Side-chain swaps in an antibody Fv against a Leptospira CENP-V/GFA protein

The target was a CENP-V/GFA domain-containing protein from Leptospira.

Target sequence: MSLKKYLGSCRCKKVRFEVWIDLTQGTFKCNCTSCIKARFWGASALPENFKYLEGEKEITVYSTRIDGMFCKHCGVGIGGGGDIPEAGGKFIAINLGALDNLDPKEWASAPVSYLDGLHDRWDREPEFISHL

Starting Fv, numbered sequentially along each chain: VH: EVQLQQSGPELVQPGASVKISCKTSGYTSPFLVIHWVKQSHGKSLEWIGGILFNLGQTSYKQSFKDKATLTVDKSSSTAYMELNSLTSEDSAVYYCATNYFGYWGQGTLVTVSA VL: DILLTQSPAILSVSPGERVSFSCRASQSVSNRFHWFQQRINGSPRLLIEYATELVSGIPSRFSGSGSGTDFTLTINSVESEDIADYYCQQFYSSPWTFGSGTKLEIK

The two are predicted to dock like this:
């Protein structure tokens, strides 16, 4: 058993969603400009494992980046879409901070990968990670 | 740094299938892609497809779509390629490689005997 | 598919000579382009990434130039350990494609 259902929302609760992810397979932080500015700590999911429950119309898509979807009312980012054409295409990145029922012990135990997205290197860790 | 270790040489008969492994070690990320490349007798290098290691999504060159099947086993950090319905044209060295082809496995020789 | 045409098929040079490898793409690939070395019985080894950037650990006698459709790999002063096949590769548009290679021989 690897996938678990999580419920998530923005701060004002106008956006609500569910996602199935396996946190034991890892979480990530990235040094690219958008992830740094958003303080993004995420996990990836297949698009079919993500579903809006309420408030899809309340999302502003700032960009096509993995941190580009925000509640237009309260500004909380819930994640974003990504696309890796050489490996089957679209996926969803979820902001772990937007999950409502993520147990702190479960989150603290999840593996973290540090990604060198600033240089478009998804197969290596950046030189500096402690600020991420 | 990522290291890729492939399974050993295979001698197989026409019509059979073969499954090649590519074990990853060192750094692994949820956005790691494992590419598979065929090098035919001579010097040709040909991209077969890629798999997103964490999610198992795949993409294939059209000519390999019915020939190759890419999978991952996350618990063992191993990517696999299965080649089916083998013919002599499938005899080649097969490599796995990471995103942007910065790290390569050592290659796996597949020989399909008549 | 984007075709990569490498020329010539074989380069024969003396040690110490400057040598250049040519690769032409059938359409622009911007800088999404790599050069690889493959010694006999070895795996491909990345030499130049993003058309011009020398990979860490590769000797400084190697360099890459070009963008768009015309790309060149240069070895300033060939050494005997440089005997290998050299391949170009684009990663601009799927499917990713490779050139047919240029063999470097030492006279």
């Amino acid at each position: 058993m690897s996938l678990k259902k999580y419920l998530g929302s923005c701060r004002c609760k106008k956006v609500r969603f569910e996602v199935w992810i396996d946190l034991t397979q890892g979480t990530f932080k990235c040094n690219c400009t958008s992830c740094i500015k958003a303080r993004f700590w995420g996990a990836s999911a297949l698009p079919e494992n993500f579903k809006y429950l309420e408030g899809e119309k309340e999302i502003t898509v700032y960009s096509t980046r993995i941190d580009g979807m925000f509640c237009k009312h309260c500004g909380v980012g819930i994640g974003g879409g990504g696309d890796i054409p050489e490996a089957g295409g679209k996926f969803i990145a979820i902001n772990l901070g937007a999950l409502d029922n993520l147990d702190p012990k479960e989150w603290a135990s999840a593996p973290v990968s540090y990604l060198d997205g600033l240089h478009d290197r998804w197969d290596r860790e950046p030189e500096f990670i402690s600020h991420l | 740094e990522v290291q890729l270790q492939q399974s050993g040489p295979e001698l197989v008969q026409p019509g059979a299938s073969v499954k090649i492994s590519c074990k990853t070690s060192g750094y692994t990320s949820p956005f790691l892609v494992i590419h598979w490349v065929k090098q035919s007798h001579g010097k040709s290098l040909e991209w077969i497809g890629g798999i997103l290691f964490n999610l198992g999504q795949t993409s294939y060159k059209q000519s390999f779509k019915d020939k190759a099947t890419l999978t991952v086993d996350k618990s063992s950090s191993t990517a696999y390629m299965e080649l089916n319905s083998l013919t002599s044209e499938d005899s080649a060295v097969y490599y796995c490689a990471t995103n942007y082809f910065g790290y390569w496995g050592q290659g796996t020789l597949v020989t399909v005997s008549a | 598919d984007i075709l990569l045409t490498q020329s010539p098929a074989i380069l024969s040079v003396s040690p110490g000579e400057r040598v250049s490898f040519s690769c032409r793409a059938s359409q622009s690939v911007s800088n999404r382009f790599h050069w690889f070395q493959q010694r006999i019985n070895g795996s491909p080894r990345l030499l130049i990434e993003y058309a011009t950037e020398l990979v860490s650990g590769i000797p400084s006698r190697f360099s890459g130039s070009g963008s768009g459709t015309d790309f060149t790999l240069t070895i300033n002063s060939v050494e005997s350990e440089d005997i290998a096949d050299y391949y170009c590769q684009q990663f601009y548009s799927s499917p990713w494609t490779f050139g047919s290679g240029t063999k470097l021989e030492i006279k």

All structures and effects on binding described here were computed predictions, not measurements.

The first variant combined heavy-chain L32E, L55F and T98R. Of the old residues, only L55 in CDR-H2 made steady contact, lying against target S44, A45, L46 and F91. Predicted affinity fell sharply, and the starting Fv remained the working design. No reliable bound structure emerged. The phenyl ring may have crowded its site, or the new charges may have disturbed the loops, but these effects could not be separated.

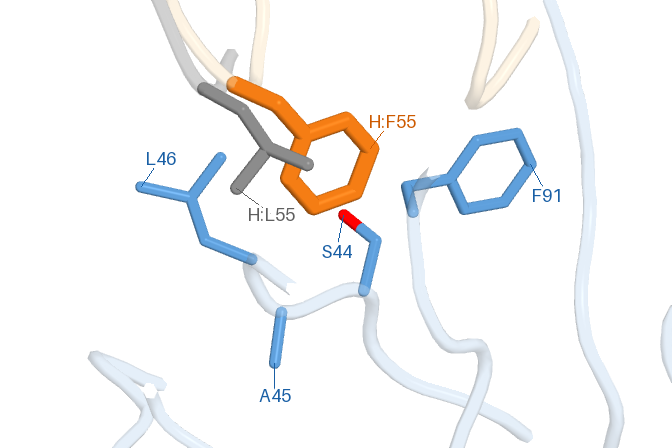
Heavy-chain L55F laid onto the earlier pose, with the old side chain gray, the new one orange, and target S44, A45, L46 and F91 blue. Each close-up shows one of several predicted models, with close polar atoms joined by dashes; the discussion ignores those that don't recur across predictions.

Heavy-chain G50Y replaced a CDR-H2 glycine that only grazed target E86 and A87. The swap was predicted to be very harmful and was dropped. The Fv could no longer be placed with confidence, plausibly because a tyrosine ring took up room needed by this target loop.

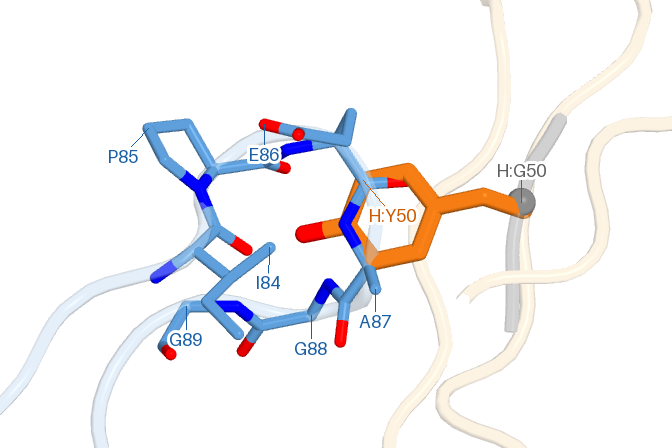
Heavy-chain G50Y laid onto the earlier pose, beside target I84 through G89.

Next came heavy-chain T28N and S59E. The T28 backbone hydrogen-bonded to target S113, while S59 bonded to the backbone of target P85 and rested against E86 and A87. Predicted affinity held steady, and neither swap was kept. N28 preserved its bond, as expected for a main-chain contact. E59 lost its bond but lay against target P85, E86 and A87, suggesting that packing could stand in for the serine hydroxyl.

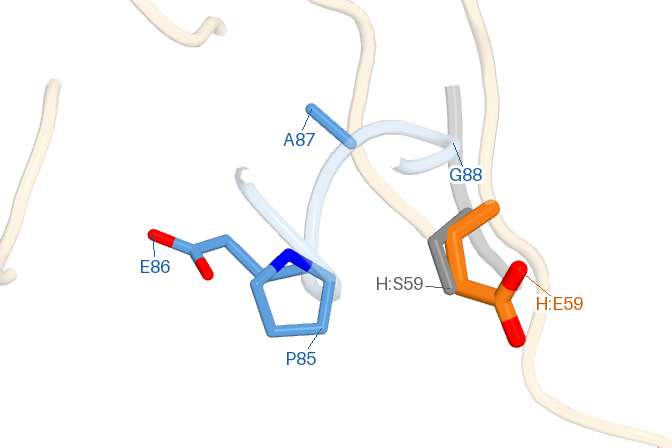
Heavy-chain S59E with target P85, E86, A87 and G88.

Heavy-chain S29Q lengthened a CDR-H1 residue that hydrogen-bonded to the backbone of target W122. It was predicted to be harmless but no improvement, so the working design stood. Glutamine traded that bond for packing against target L115 and W122. Heavy-chain T28 also lost its bond to target S113, and heavy-chain N99 its contact with target D123. The new packing probably offset these losses.

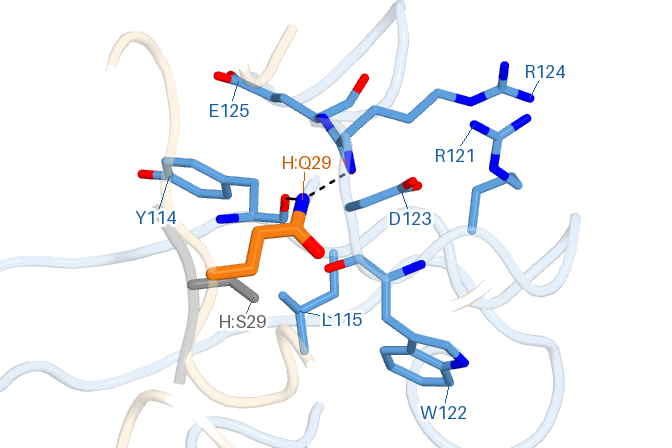
Heavy-chain S29Q among target Y114, L115 and R121 through E125.

Another variant paired heavy-chain S29F and Y100G. S29 bonded to target W122, while Y100 in CDR-H3 bonded to the backbone of target D120 and leaned on R121. Predicted affinity was about the same, and the pair was set aside. F29 settled against target L115, D123 and R124, whereas G100 made no lasting contact. Among other shifts, heavy-chain P30 reached target L115 and light-chain Y50 bonded to target D120, which may have compensated for the missing tyrosine.

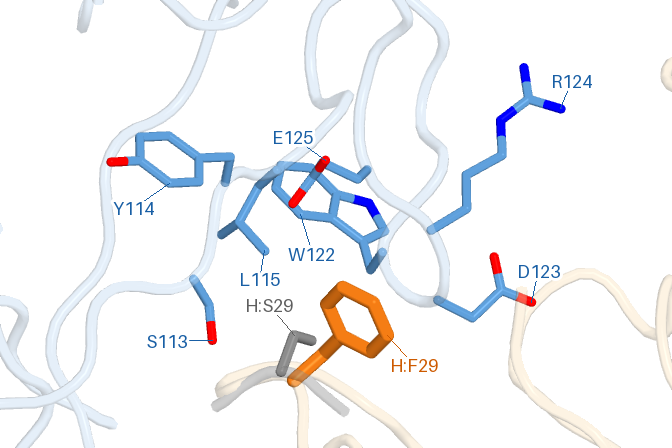
Heavy-chain S29F with target S113 through L115 and W122 through E125.

Heavy-chain T58S removed a methyl group from a CDR-H2 residue whose backbone hydrogen-bonded to that of target G88. Predicted affinity rose sharply, and this became the working design. S58 itself only brushed target A87 and G88, but its heavy-chain neighbors Q57 and S59 both gained hydrogen bonds to the G88 backbone. Losing threonine's beta branch probably let the strand adjust, so that the flanking residues met the target loop more closely.

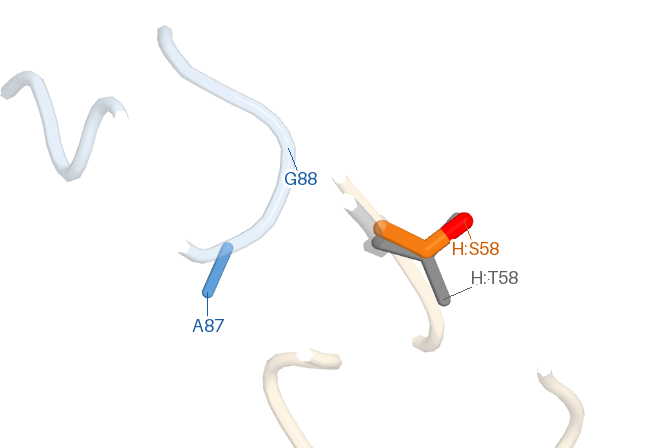
Heavy-chain T58S beside target A87 and G88.

Heavy-chain N54S shortened a CDR-H2 residue that now only skimmed target Q25 and S44. The swap was predicted to be neutral and was not adopted. Serine stayed in marginal contact with target S44, and heavy-chain Q57 lost its bond to target G88. The asparagine apparently contributed little, and that Q57 bond alone seemed unlikely to explain the preceding gain.

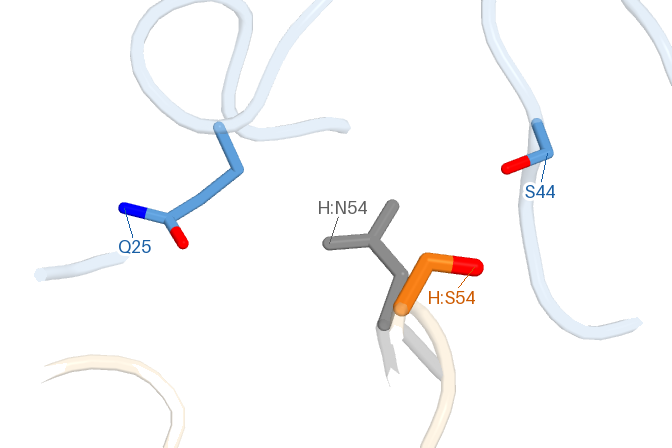
Heavy-chain N54S near target Q25 and S44.

Heavy-chain T28N, G50L and L52Y were then tried together. The T28 backbone bonded to target S113, G50 now shared a main-chain hydrogen bond with target E86, and L52 rested on target I84. Predicted affinity fell steeply, and the variant was discarded. Its placement was too uncertain to assign contacts. Since T28N had been tolerated earlier, added bulk at heavy-chain position 50, 52 or both was the likelier cause.

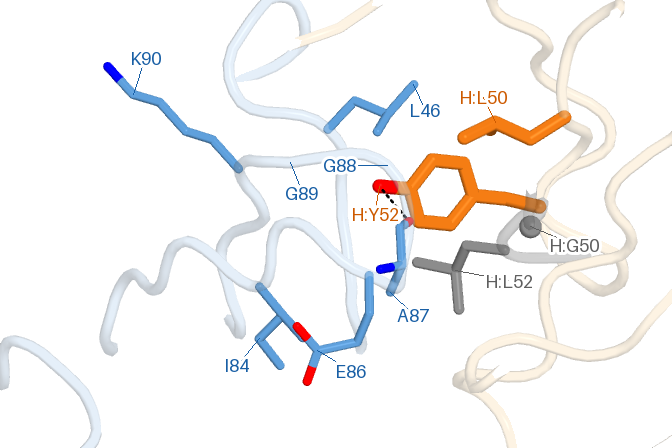
Heavy-chain L52Y and G50L with target L46, I84 and E86 through K90.

Heavy-chain G50D came with light-chain R32K. The glycine bonded to the backbone of target E86, and the CDR-L1 arginine formed a salt bridge with target D120. Together the swaps were predicted to be very harmful, and neither was retained. Again there was no dependable bound structure. Lysine conserved the positive charge, whereas aspartate put bulk and negative charge near acidic target E86. That made G50D the stronger suspect, although lysine's shorter reach could also have mattered.

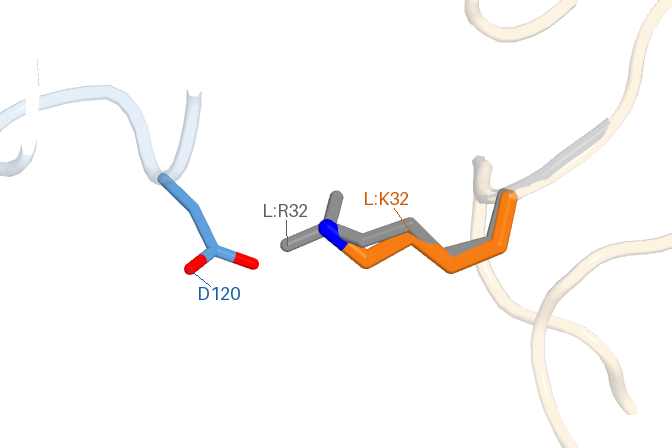
Light-chain R32K laid onto the earlier pose, with target D120.

The next variant carried heavy-chain S29N, V33I and Q57M. S29 bonded to the backbone of target W122, and V33 in CDR-H1 touched target A87. Q57 lay against target L46 and G88 and bonded to the backbones of G88 and K90. The set was predicted to be helpful and entered the working design.

Heavy-chain N29 kept the serine's bond, and I33 extended its packing to target E86. M57 gave up the glutamine's hydrogen bonds but contacted target L46, A87, G88, K90 and F91. Elsewhere, light-chain Y50 bonded to the backbone of target D120, and heavy-chain L55 lost touch with target F91. A flexible, nonpolar methionine plausibly suited the patch around target L46 and F91, though no swap could be credited individually.

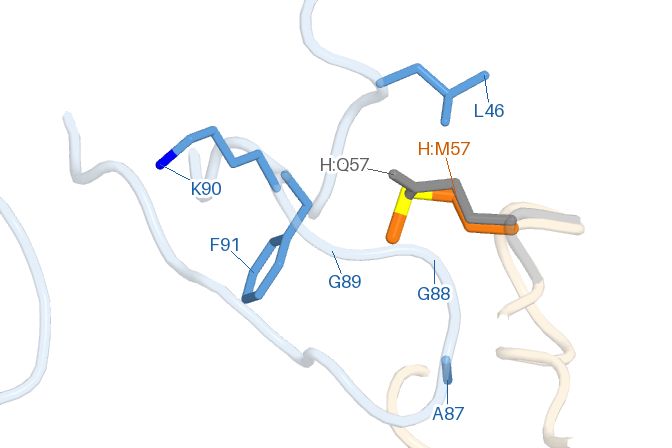
Heavy-chain Q57M with target L46 and A87 through F91.

Heavy-chain N54H replaced an asparagine that, in this working design, hydrogen-bonded to target S44. Predicted affinity hardly moved, so asparagine stayed. Histidine made only glancing contact with target Q25, and heavy-chain K74 lost its packing on that residue. The bond to S44 appeared dispensable.

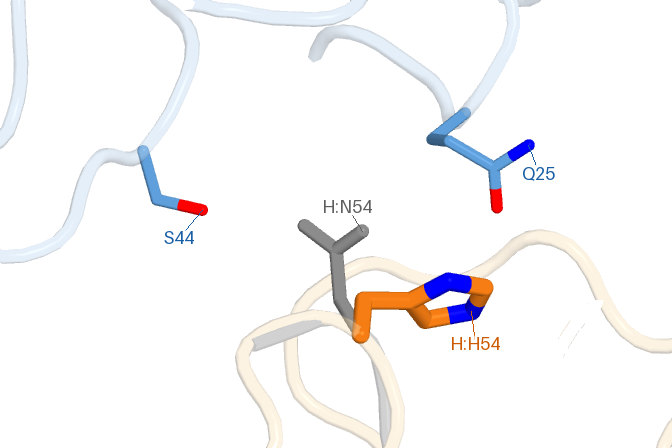
Heavy-chain N54H near target Q25 and S44.

Heavy-chain F101L was combined with light-chain S94V. F101 in CDR-H3 had no stable target contact, and S94 in CDR-L3 scarcely reached target P85 and E86. Predicted affinity rose, and both swaps were carried forward. V94 now packed against those target residues, while L101 still made no steady contact. The salt bridge to target R121 passed from light-chain E49 to E53, and light-chain Y50 lost its bond to target D120. Valine's nonpolar fit against the proline offered the simplest explanation, but an indirect effect of L101 remained possible.

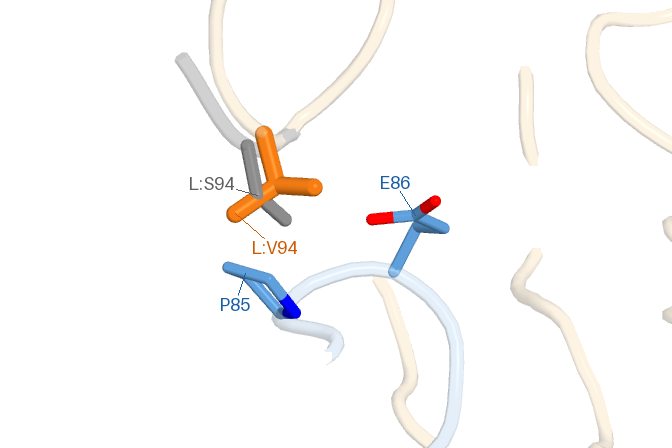
Light-chain S94V with target P85 and E86.

Heavy-chain I33L and light-chain R32D followed. I33 lay against target E86 and A87, while R32 held target D120 through a salt bridge, packing and a bond to its backbone. Predicted affinity fell a long way, leaving the working design unchanged. L33 kept the old packing and added target I84, but D32 made no steady contact. Heavy-chain Y100 lost its hold on target D120 and R121, and heavy-chain F31 came away from target W122. New links from heavy-chain S58 to target G88 and light-chain E49 to target R121 did not make up for this. Repulsion between the new aspartate and target D120 probably loosened that side of the interface, though the leucine might have contributed.

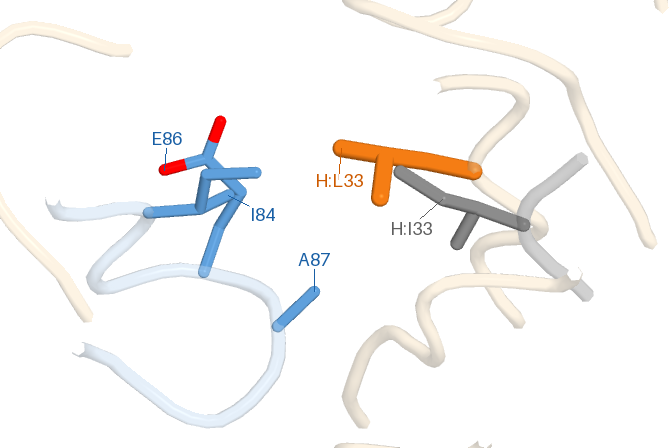
Heavy-chain I33L with target I84, E86 and A87.

Heavy-chain P30A, I33V and N54S each trimmed a side chain. P30 rested on target F28, I33 touched target E86 and A87, and N54 bonded to target S44. The combination was predicted to be harmless, without a gain, and was not kept. A30 touched target G26 and bonded through its backbone to target S113, V33 retained only target A87, and S54 grazed target Q25. Heavy-chain Y100 also lost its bond to target D120. The alanine's new contacts may have balanced these losses.

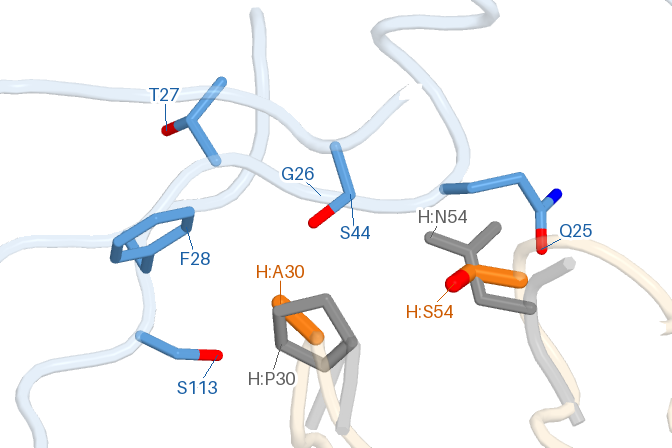
Heavy-chain P30A and N54S with target Q25 through F28, S44 and S113.

The best design overall carried heavy-chain S29N, V33I, Q57M, T58S and F101L with light-chain S94V. Its predicted affinity was far above that of the starting Fv, and its interface was modelled with confidence.

Final sequence: VH: EVQLQQSGPELVQPGASVKISCKTSGYTNPFLIIHWVKQSHGKSLEWIGGILFNLGMSSYKQSFKDKATLTVDKSSSTAYMELNSLTSEDSAVYYCATNYLGYWGQGTLVTVSA VL: DILLTQSPAILSVSPGERVSFSCRASQSVSNRFHWFQQRINGSPRLLIEYATELVSGIPSRFSGSGSGTDFTLTINSVESEDIADYYCQQFYSVPWTFGSGTKLEIK

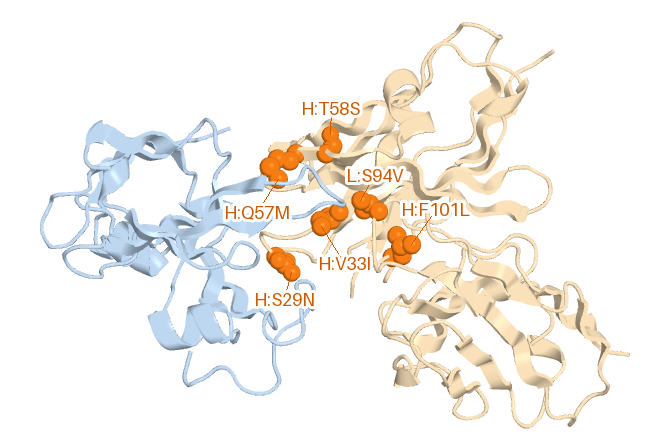
The final complex, with the target pale blue, the Fv pale orange and the side chains that differ from the start as orange spheres.

Overall, the predictions favored a close fit around the target loop from I84 to G88. On the heavy chain, that meant glycine at 50 and serine at 58, the only swap predicted to be helpful in isolation. Moderate nonpolar side chains also suited this region: valine or isoleucine at heavy-chain 33, methionine at heavy-chain 57 and valine at light-chain 94, although these were tested only in combinations. Heavy-chain L52 and L55 covered target I84 and S44 through L46, while heavy-chain H35 and W47 and light-chain W96 surrounded target E86.

Around target D120 through R124, the predictions favored complementary charge, with light-chain R32 facing D120, light-chain E53 facing R121 and light-chain E49 facing R124. Heavy-chain F31, never varied, supplied aromatic packing against target F28, F91, L115 and W122. Heavy-chain 28, 29, 30, 54, 59 and 100 tolerated the swaps noted, alone or in company, despite touching the target. The changes to avoid were larger residues at heavy-chain 50 and, less certainly, an acid at light-chain 32, aromatic bulk at heavy-chain 52 or 55, and new charges at heavy-chain 32 or 98.